# Replacements in an antibody Fv against SdhE

The target was the FAD assembly factor SdhE from Gammaproteobacteria.

Target sequence: MDSIKRARLGWRCRRGMRELDVLLMRYMDRDYERADAAEQAAFETLLDFQDPEILDLLTGRLTAQDVRLQDVVERLLSND

Starting heavy (HC) and light (LC) variable domains, each numbered sequentially: VH: EVQLVESGGGLVQPGGSLRLSCAASGFTISDSSIHWVRQAPGKGLEWVAAIRPGVTLKYYADSVKGRFTISADTSKNTAYLQMNSLRAEDTAVYYCSRSNRYSPFDVWGQGTLVTVSS VL: DIQMTQSPSSLSASVGDRVTITCRASQDIYDRLAWYQQKPGKAPKLLIYSATSLQSGVPSRFSGSRSGTDFTLTISSLQPEDFATYYCQQALSFPFTFGQGTKVEIK

All structures and outcomes here were computed, and none was checked by experiment.

## LC F to L at position 94

For the LC L94 mutant, predicted affinity declined sharply from the starting baseline. In CDR-L3, F94 had rested against target P52 and E53, whereas the mutant could not be placed reliably. Aromatic rings stack well on proline, and leucine probably could not supply that flat surface.

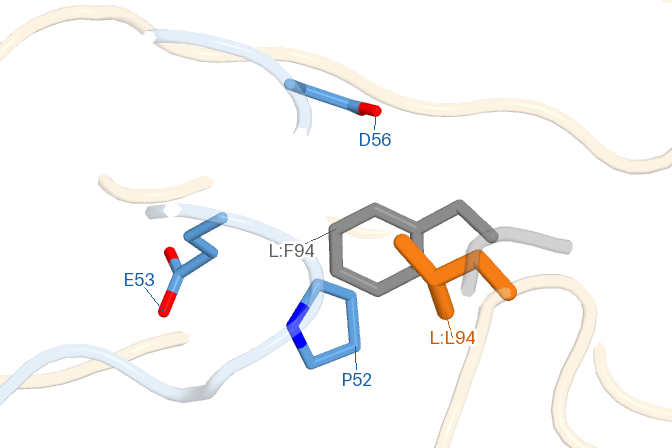
LC F to L at position 94 near target P52, E53 and D56, with the old side chain gray, the new one orange and target residues blue. Here and below, any dashes link polar atoms that lie close in one sampled model; the text goes by what most predictions agree on, which may be fewer bonds.

## HC L to V at position 57, HC Y to F at 102, LC Y to W at 30

The binder bearing these replacements was predicted to underperform the baseline badly. HC L57 (CDR-H2) had contacted target F49 and L62, HC Y102 (CDR-H3) target W11, and LC Y30 (CDR-L1) target M17. No dependable complex emerged, and the loss could not be assigned to one replacement.

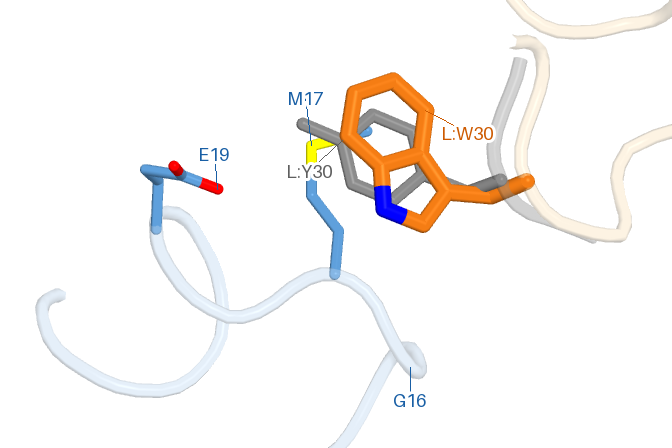
LC Y to W at position 30, with target G16, M17 and E19.

## LC F to L at position 96

Modelled with the target, the LC L96 mutant seemed to bind about as well as the baseline, which was retained. The CDR-L3 ring had covered target Q50 and P52, while leucine only grazed P52. HC L57 gained contact with target L57, and HC Y102 left target W11. A smaller hydrophobic residue apparently sufficed in this background.

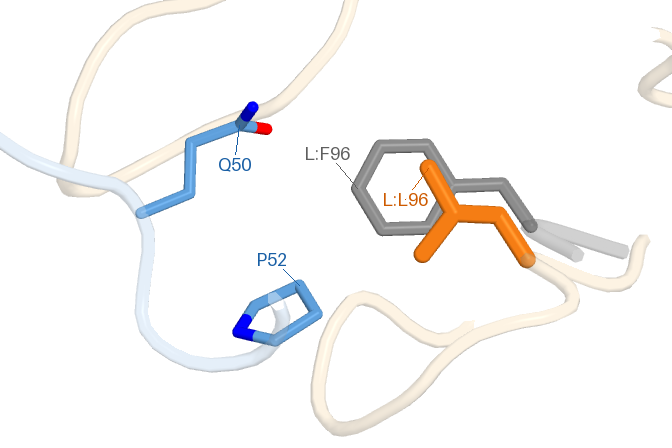
LC F to L at position 96, with target Q50 and P52.

## HC H to N at position 35, HC R to Y at 52, LC Y to V at 30

For this triple mutant, predicted affinity fell steeply, and no credible binding arrangement remained. HC H35 (CDR-H1) had hydrogen-bonded to target Q50, HC R52 (CDR-H2) had lain against target F49 and formed a salt bridge with E53, and LC Y30 had met target M17. Any of these could have mattered.

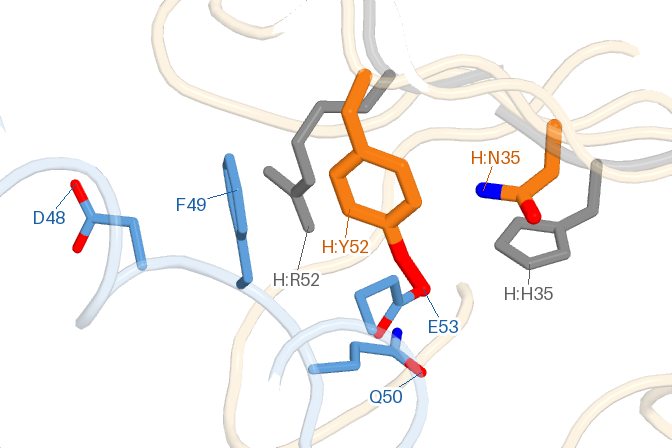
HC R to Y at position 52 and H to N at 35, with target D48, F49, Q50 and E53.

## HC R to L at position 101

The binder bearing HC L101 underperformed the baseline in the prediction, and its placement was uncertain. Despite lying near the like charges of target R12 and R15, this CDR-H3 arginine had hydrogen-bonded to the backbone of target R12 and L47. Leucine removed the repulsion, but the long, polar side chain was probably worth more.

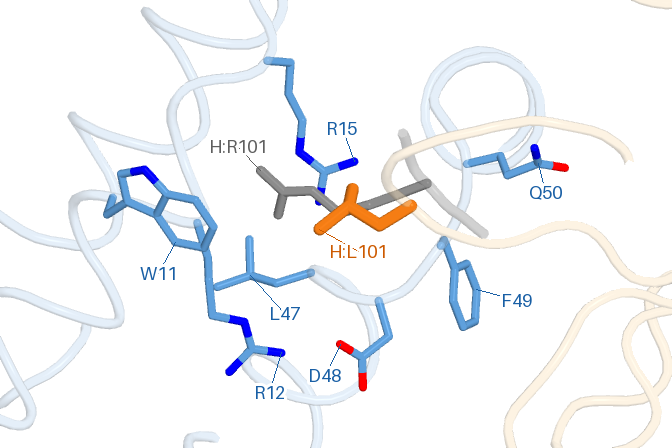
HC R to L at position 101, with target residues including R12, R15 and L47.

## LC L to H at position 92

In the model, the LC H92 mutant was seemingly a stronger binder, and it became the baseline. The CDR-L3 leucine had leaned on target L55, whereas histidine only brushed target M17 and P52. These contacts did not explain the gain.

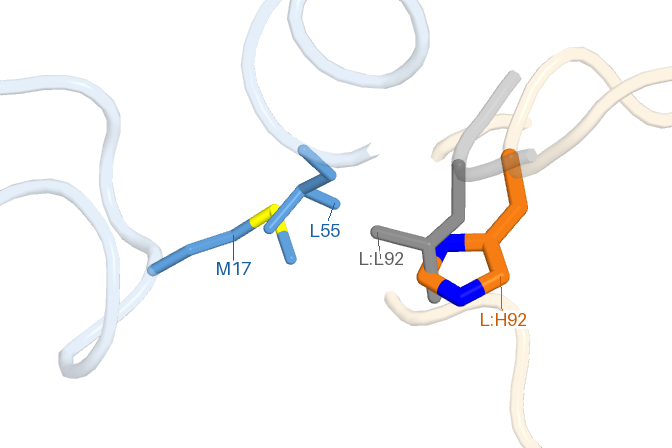
LC L to H at position 92, with target M17 and L55.

## HC V to T at position 55, HC N to S at 100

For this pair, computed affinity declined. HC V55 (CDR-H2) had nestled against target F49 and L69, but threonine only skimmed F49 and Q65. HC position 100 (CDR-H3) barely reached target Q50 with either residue, and other contacts were both gained and lost. A hydroxyl may have suited the hydrophobic patch poorly, although neither replacement was tested alone.

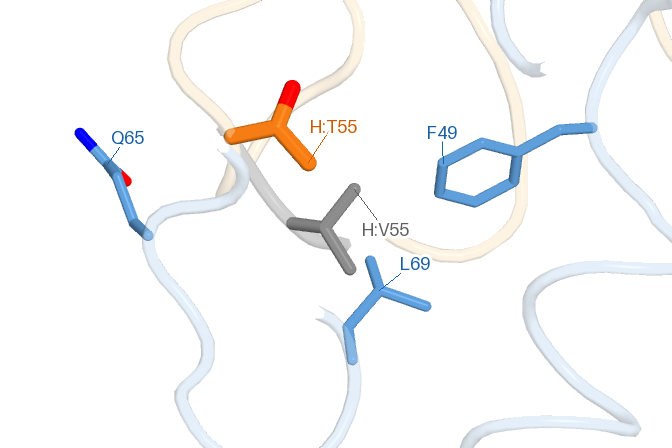
HC V to T at position 55, with target F49, Q65 and L69.

## HC V to I at position 55, LC F to L at 96

The binder bearing both was predicted to fall far below the baseline, with no trustworthy pose. HC V55 had contacted target F49 and L69, and LC F96 target P52. The earlier tolerance of LC L96 cast suspicion on the bulkier isoleucine, but the baseline had since changed.

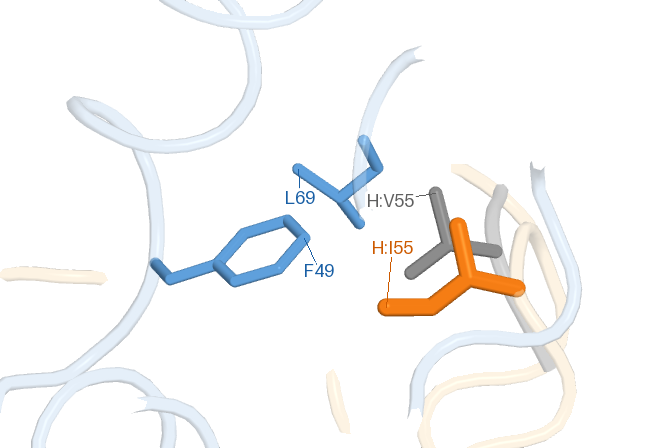
HC V to I at position 55, with target F49 and L69.

## HC S to P at position 99, LC A to V at 91

This mutant appeared to bind more strongly when modelled, and both replacements were carried forward. In CDR-H3, proline exchanged serine's hydrogen bond to target Q50 for packing, while HC S103 gained a hydrogen bond to Q50. HC R101 lost its bonds to the target backbone. LC position 91 (CDR-L3) remained marginal to target P52. Rearrangement around Q50 may have helped, but the two contributions were not separated.

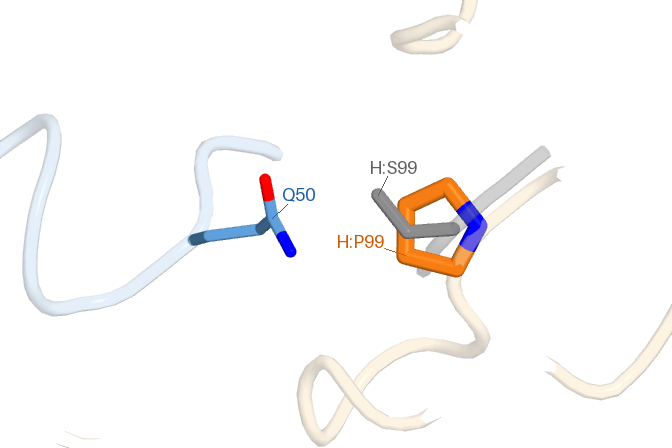
HC S to P at position 99, with target Q50.

## LC R to N at position 32

For the LC N32 mutant, predicted affinity dropped. The CDR-L1 arginine had formed a salt bridge with target D51 and a hydrogen bond to the target R15 backbone. The shorter, neutral asparagine scarcely reached target M17 and D51, and HC V55 lost target L69. In this background, nothing seemed to compensate for the missing bonds.

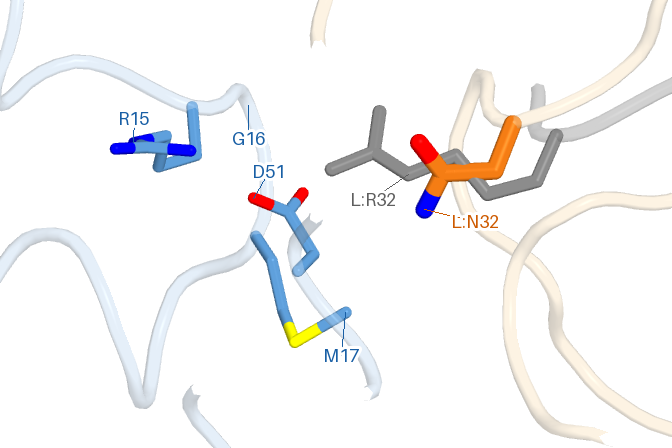
LC R to N at position 32, with target R15, G16, M17 and D51.

## HC S to R at position 103, LC F to D at 96

The binder bearing these charged residues was predicted to underperform the baseline by a wide margin. HC S103 (CDR-H3) had hydrogen-bonded to target Q50, and LC F96 had covered target P52. Neither new residue held a lasting contact, and HC Y59 (CDR-H2) lost its hydrogen bond to target D56. Charge beside this neutral pair of target residues was plausibly costly.

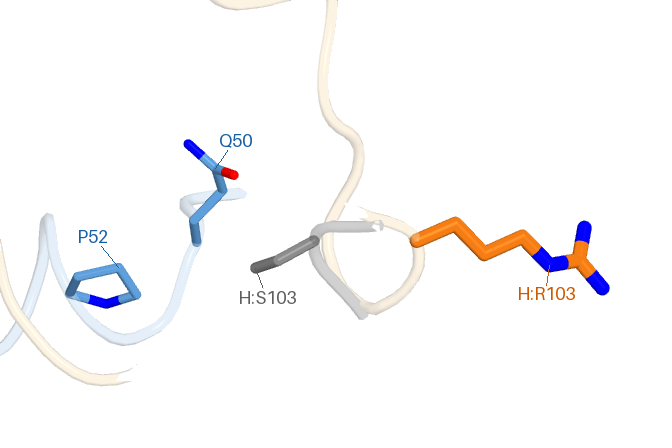
HC S to R at position 103, with target Q50 and P52.

## HC G to L at position 54

The modelled HC L54 mutant was seemingly a stronger binder and became the baseline. Glycine in CDR-H2 had made no consistent contact, and leucine just reached target T45. So faint a contact explained little, though replacing glycine may have steadied the loop.

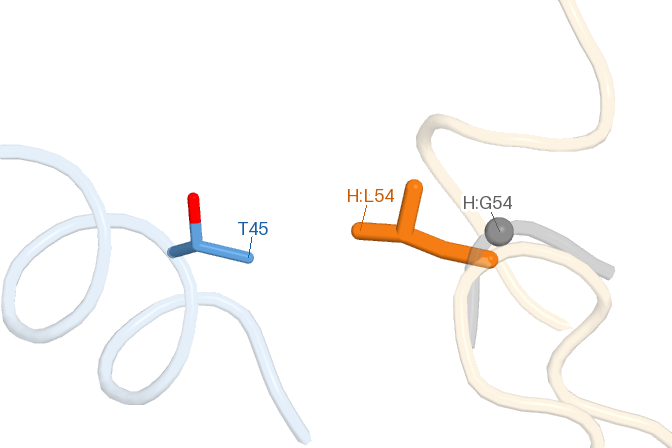
HC G to L at position 54, with target T45.

## HC L to A at position 57, HC P to S at 99, LC R to N at 32

For this mutant, predicted affinity improved, and all three replacements were kept. HC A57 retained target L62 but gave up E53, HC S99 regained its hydrogen bond to target Q50, and LC N32 hydrogen-bonded to target D51 in place of the salt bridge. HC L54, V55 and N100 now packed against target F49, A64 and D48, respectively, while some other contacts disappeared.

Since LC N32 had been unfavorable alone, its effect may have depended on its surroundings. No single replacement could be credited.

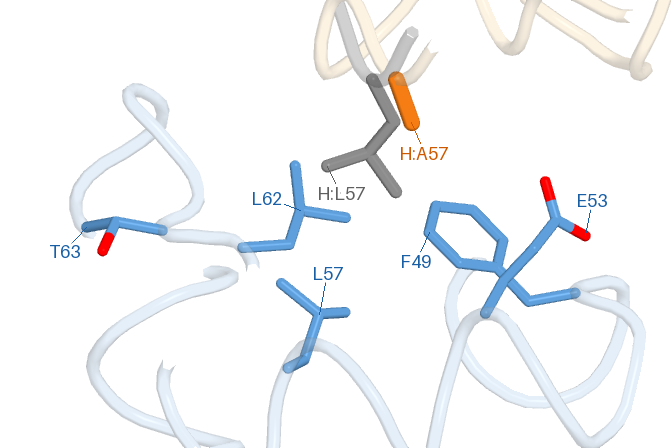
HC L to A at position 57, with target F49, E53, L57, L62 and T63.

## HC R to K at position 101

The binder bearing HC K101 was predicted to perform like the baseline, which stayed unchanged. By now HC R101 formed a salt bridge with target D51. Lysine preserved it, along with packing on target R15 and a backbone bond to D48, but lost the hydrogen bond to the R15 backbone. Together with the leucine result, this suggested a preference for a long, basic side chain.

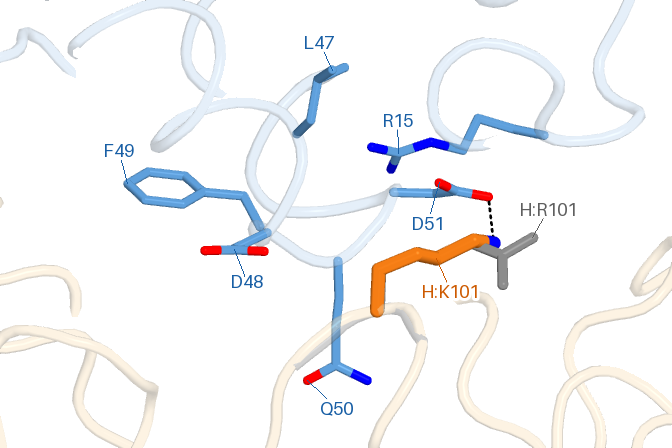
HC R to K at position 101, with target residues including R15, D48 and D51.

## HC S to L at position 33, HC P to Y at 104, LC F to K at 96

In the model, this mutant seemed a far weaker binder and found no reliable pose. HC S33 (CDR-H1) had grazed target Q50 and E53, HC P104 (CDR-H3) had no stable contact, and LC F96 had covered target Q50 and P52. Charge at LC position 96 was again suspect, as was the added HC bulk.

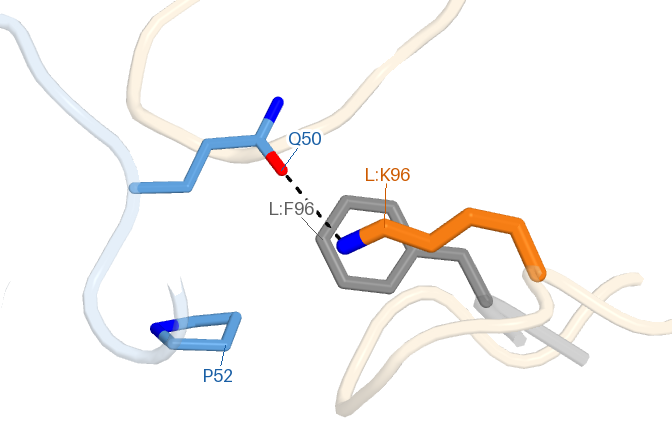
LC F to K at position 96, with target Q50 and P52.

## HC N to H at position 100, LC Y to S at 30

For this pair, computed affinity declined. HC H100 loosened the contact with target D48. LC S30 hydrogen-bonded to the target R15 backbone but abandoned the tyrosine's packing on G16 and M17. HC R101, HC Y102 and LC N32 also lost contacts, so the cost may have been shared.

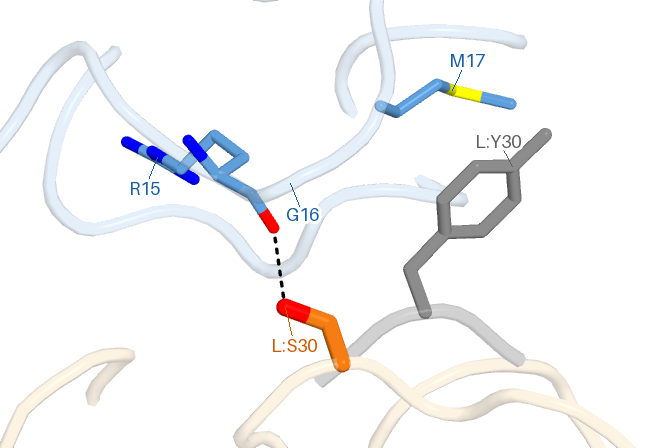
LC Y to S at position 30, with target R15, G16 and M17.

## HC R to Y at position 52

The binder bearing HC Y52 alone was predicted to underperform the baseline severely and could not be positioned with confidence. Tyrosine might have packed on target F49 as arginine had, but could not form the salt bridge to target E53. That loss probably mattered here, and perhaps in the earlier triple mutant too.

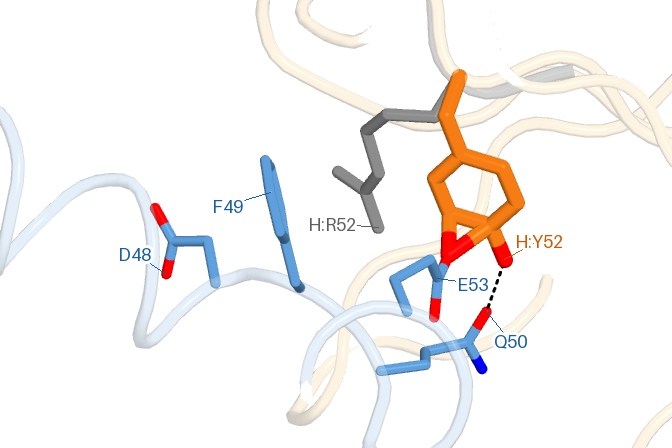
HC R to Y at position 52, with target D48, F49, Q50 and E53.

## HC N to W at position 100

Modelled in the complex, the HC W100 mutant was seemingly a weaker binder. It kept target D48 and added a backbone hydrogen bond to target Q50. However, HC Y102 lost target R15, and HC R52 lost its packing on target E53. The large ring may have displaced its neighbors.

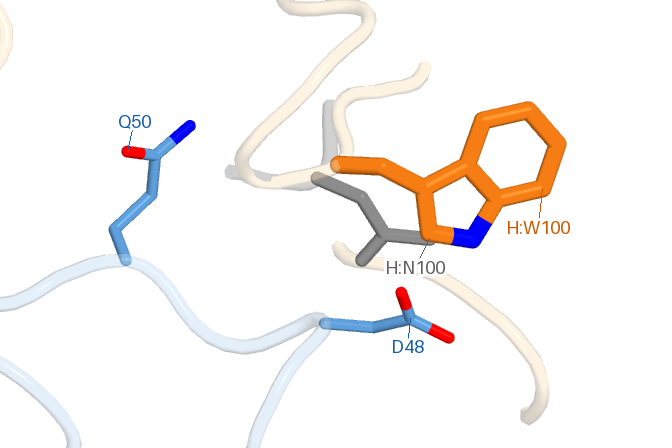
HC N to W at position 100, with target D48 and Q50.

## The final design

The best design came from the mutant combining HC A57, HC S99 and LC N32. It differed from the start by HC L54 and A57 and LC N32, V91 and H92. Its modelled interface was confident, and it was predicted to bind far better than the starting design.

Final sequences: VH: EVQLVESGGGLVQPGGSLRLSCAASGFTISDSSIHWVRQAPGKGLEWVAAIRPLVTAKYYADSVKGRFTISADTSKNTAYLQMNSLRAEDTAVYYCSRSNRYSPFDVWGQGTLVTVSS VL: DIQMTQSPSSLSASVGDRVTITCRASQDIYDNLAWYQQKPGKAPKLLIYSATSLQSGVPSRFSGSRSGTDFTLTISSLQPEDFATYYCQQVHSFPFTFGQGTKVEIK

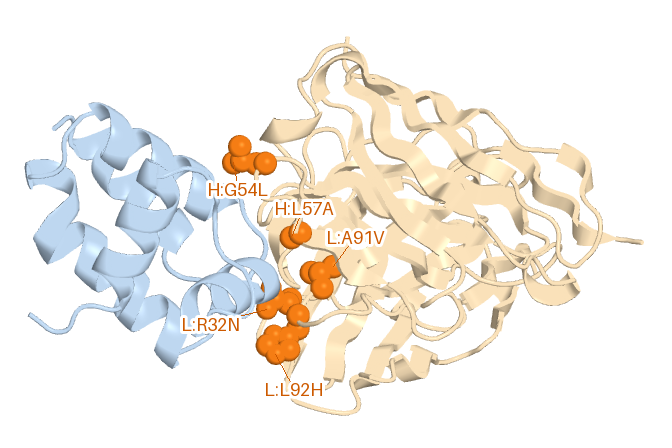
The final complex, with the target pale blue, the binder pale orange and side chains differing from the start as orange spheres.

## What the predictions favored

The interface centered on target D48 to E53. The predictions favored arginine at HC 52 against target E53, arginine or lysine at HC 101 near target D51, and phenylalanine at LC 94 against target P52. Serine or proline at HC 99 engaged target Q50, and LC N32 served target D51, though only in combination with other replacements.

Around this center, HC L54, V55 and A57 supplied nonpolar cover for target F49, A64 and L62. Tyrosines at HC 59, HC 102 and LC 30 met target D56, R12 and R15, and G16 and M17, respectively. Histidine was preferred to leucine at LC 92, for unclear reasons.

The predictions disfavored tyrosine at HC 52, leucine at HC 101 or LC 94, and tryptophan at HC 100. Charge at LC 96 or HC 103 and substitutes for HC V55 or LC Y30 also looked risky, although these were only tried alongside other replacements.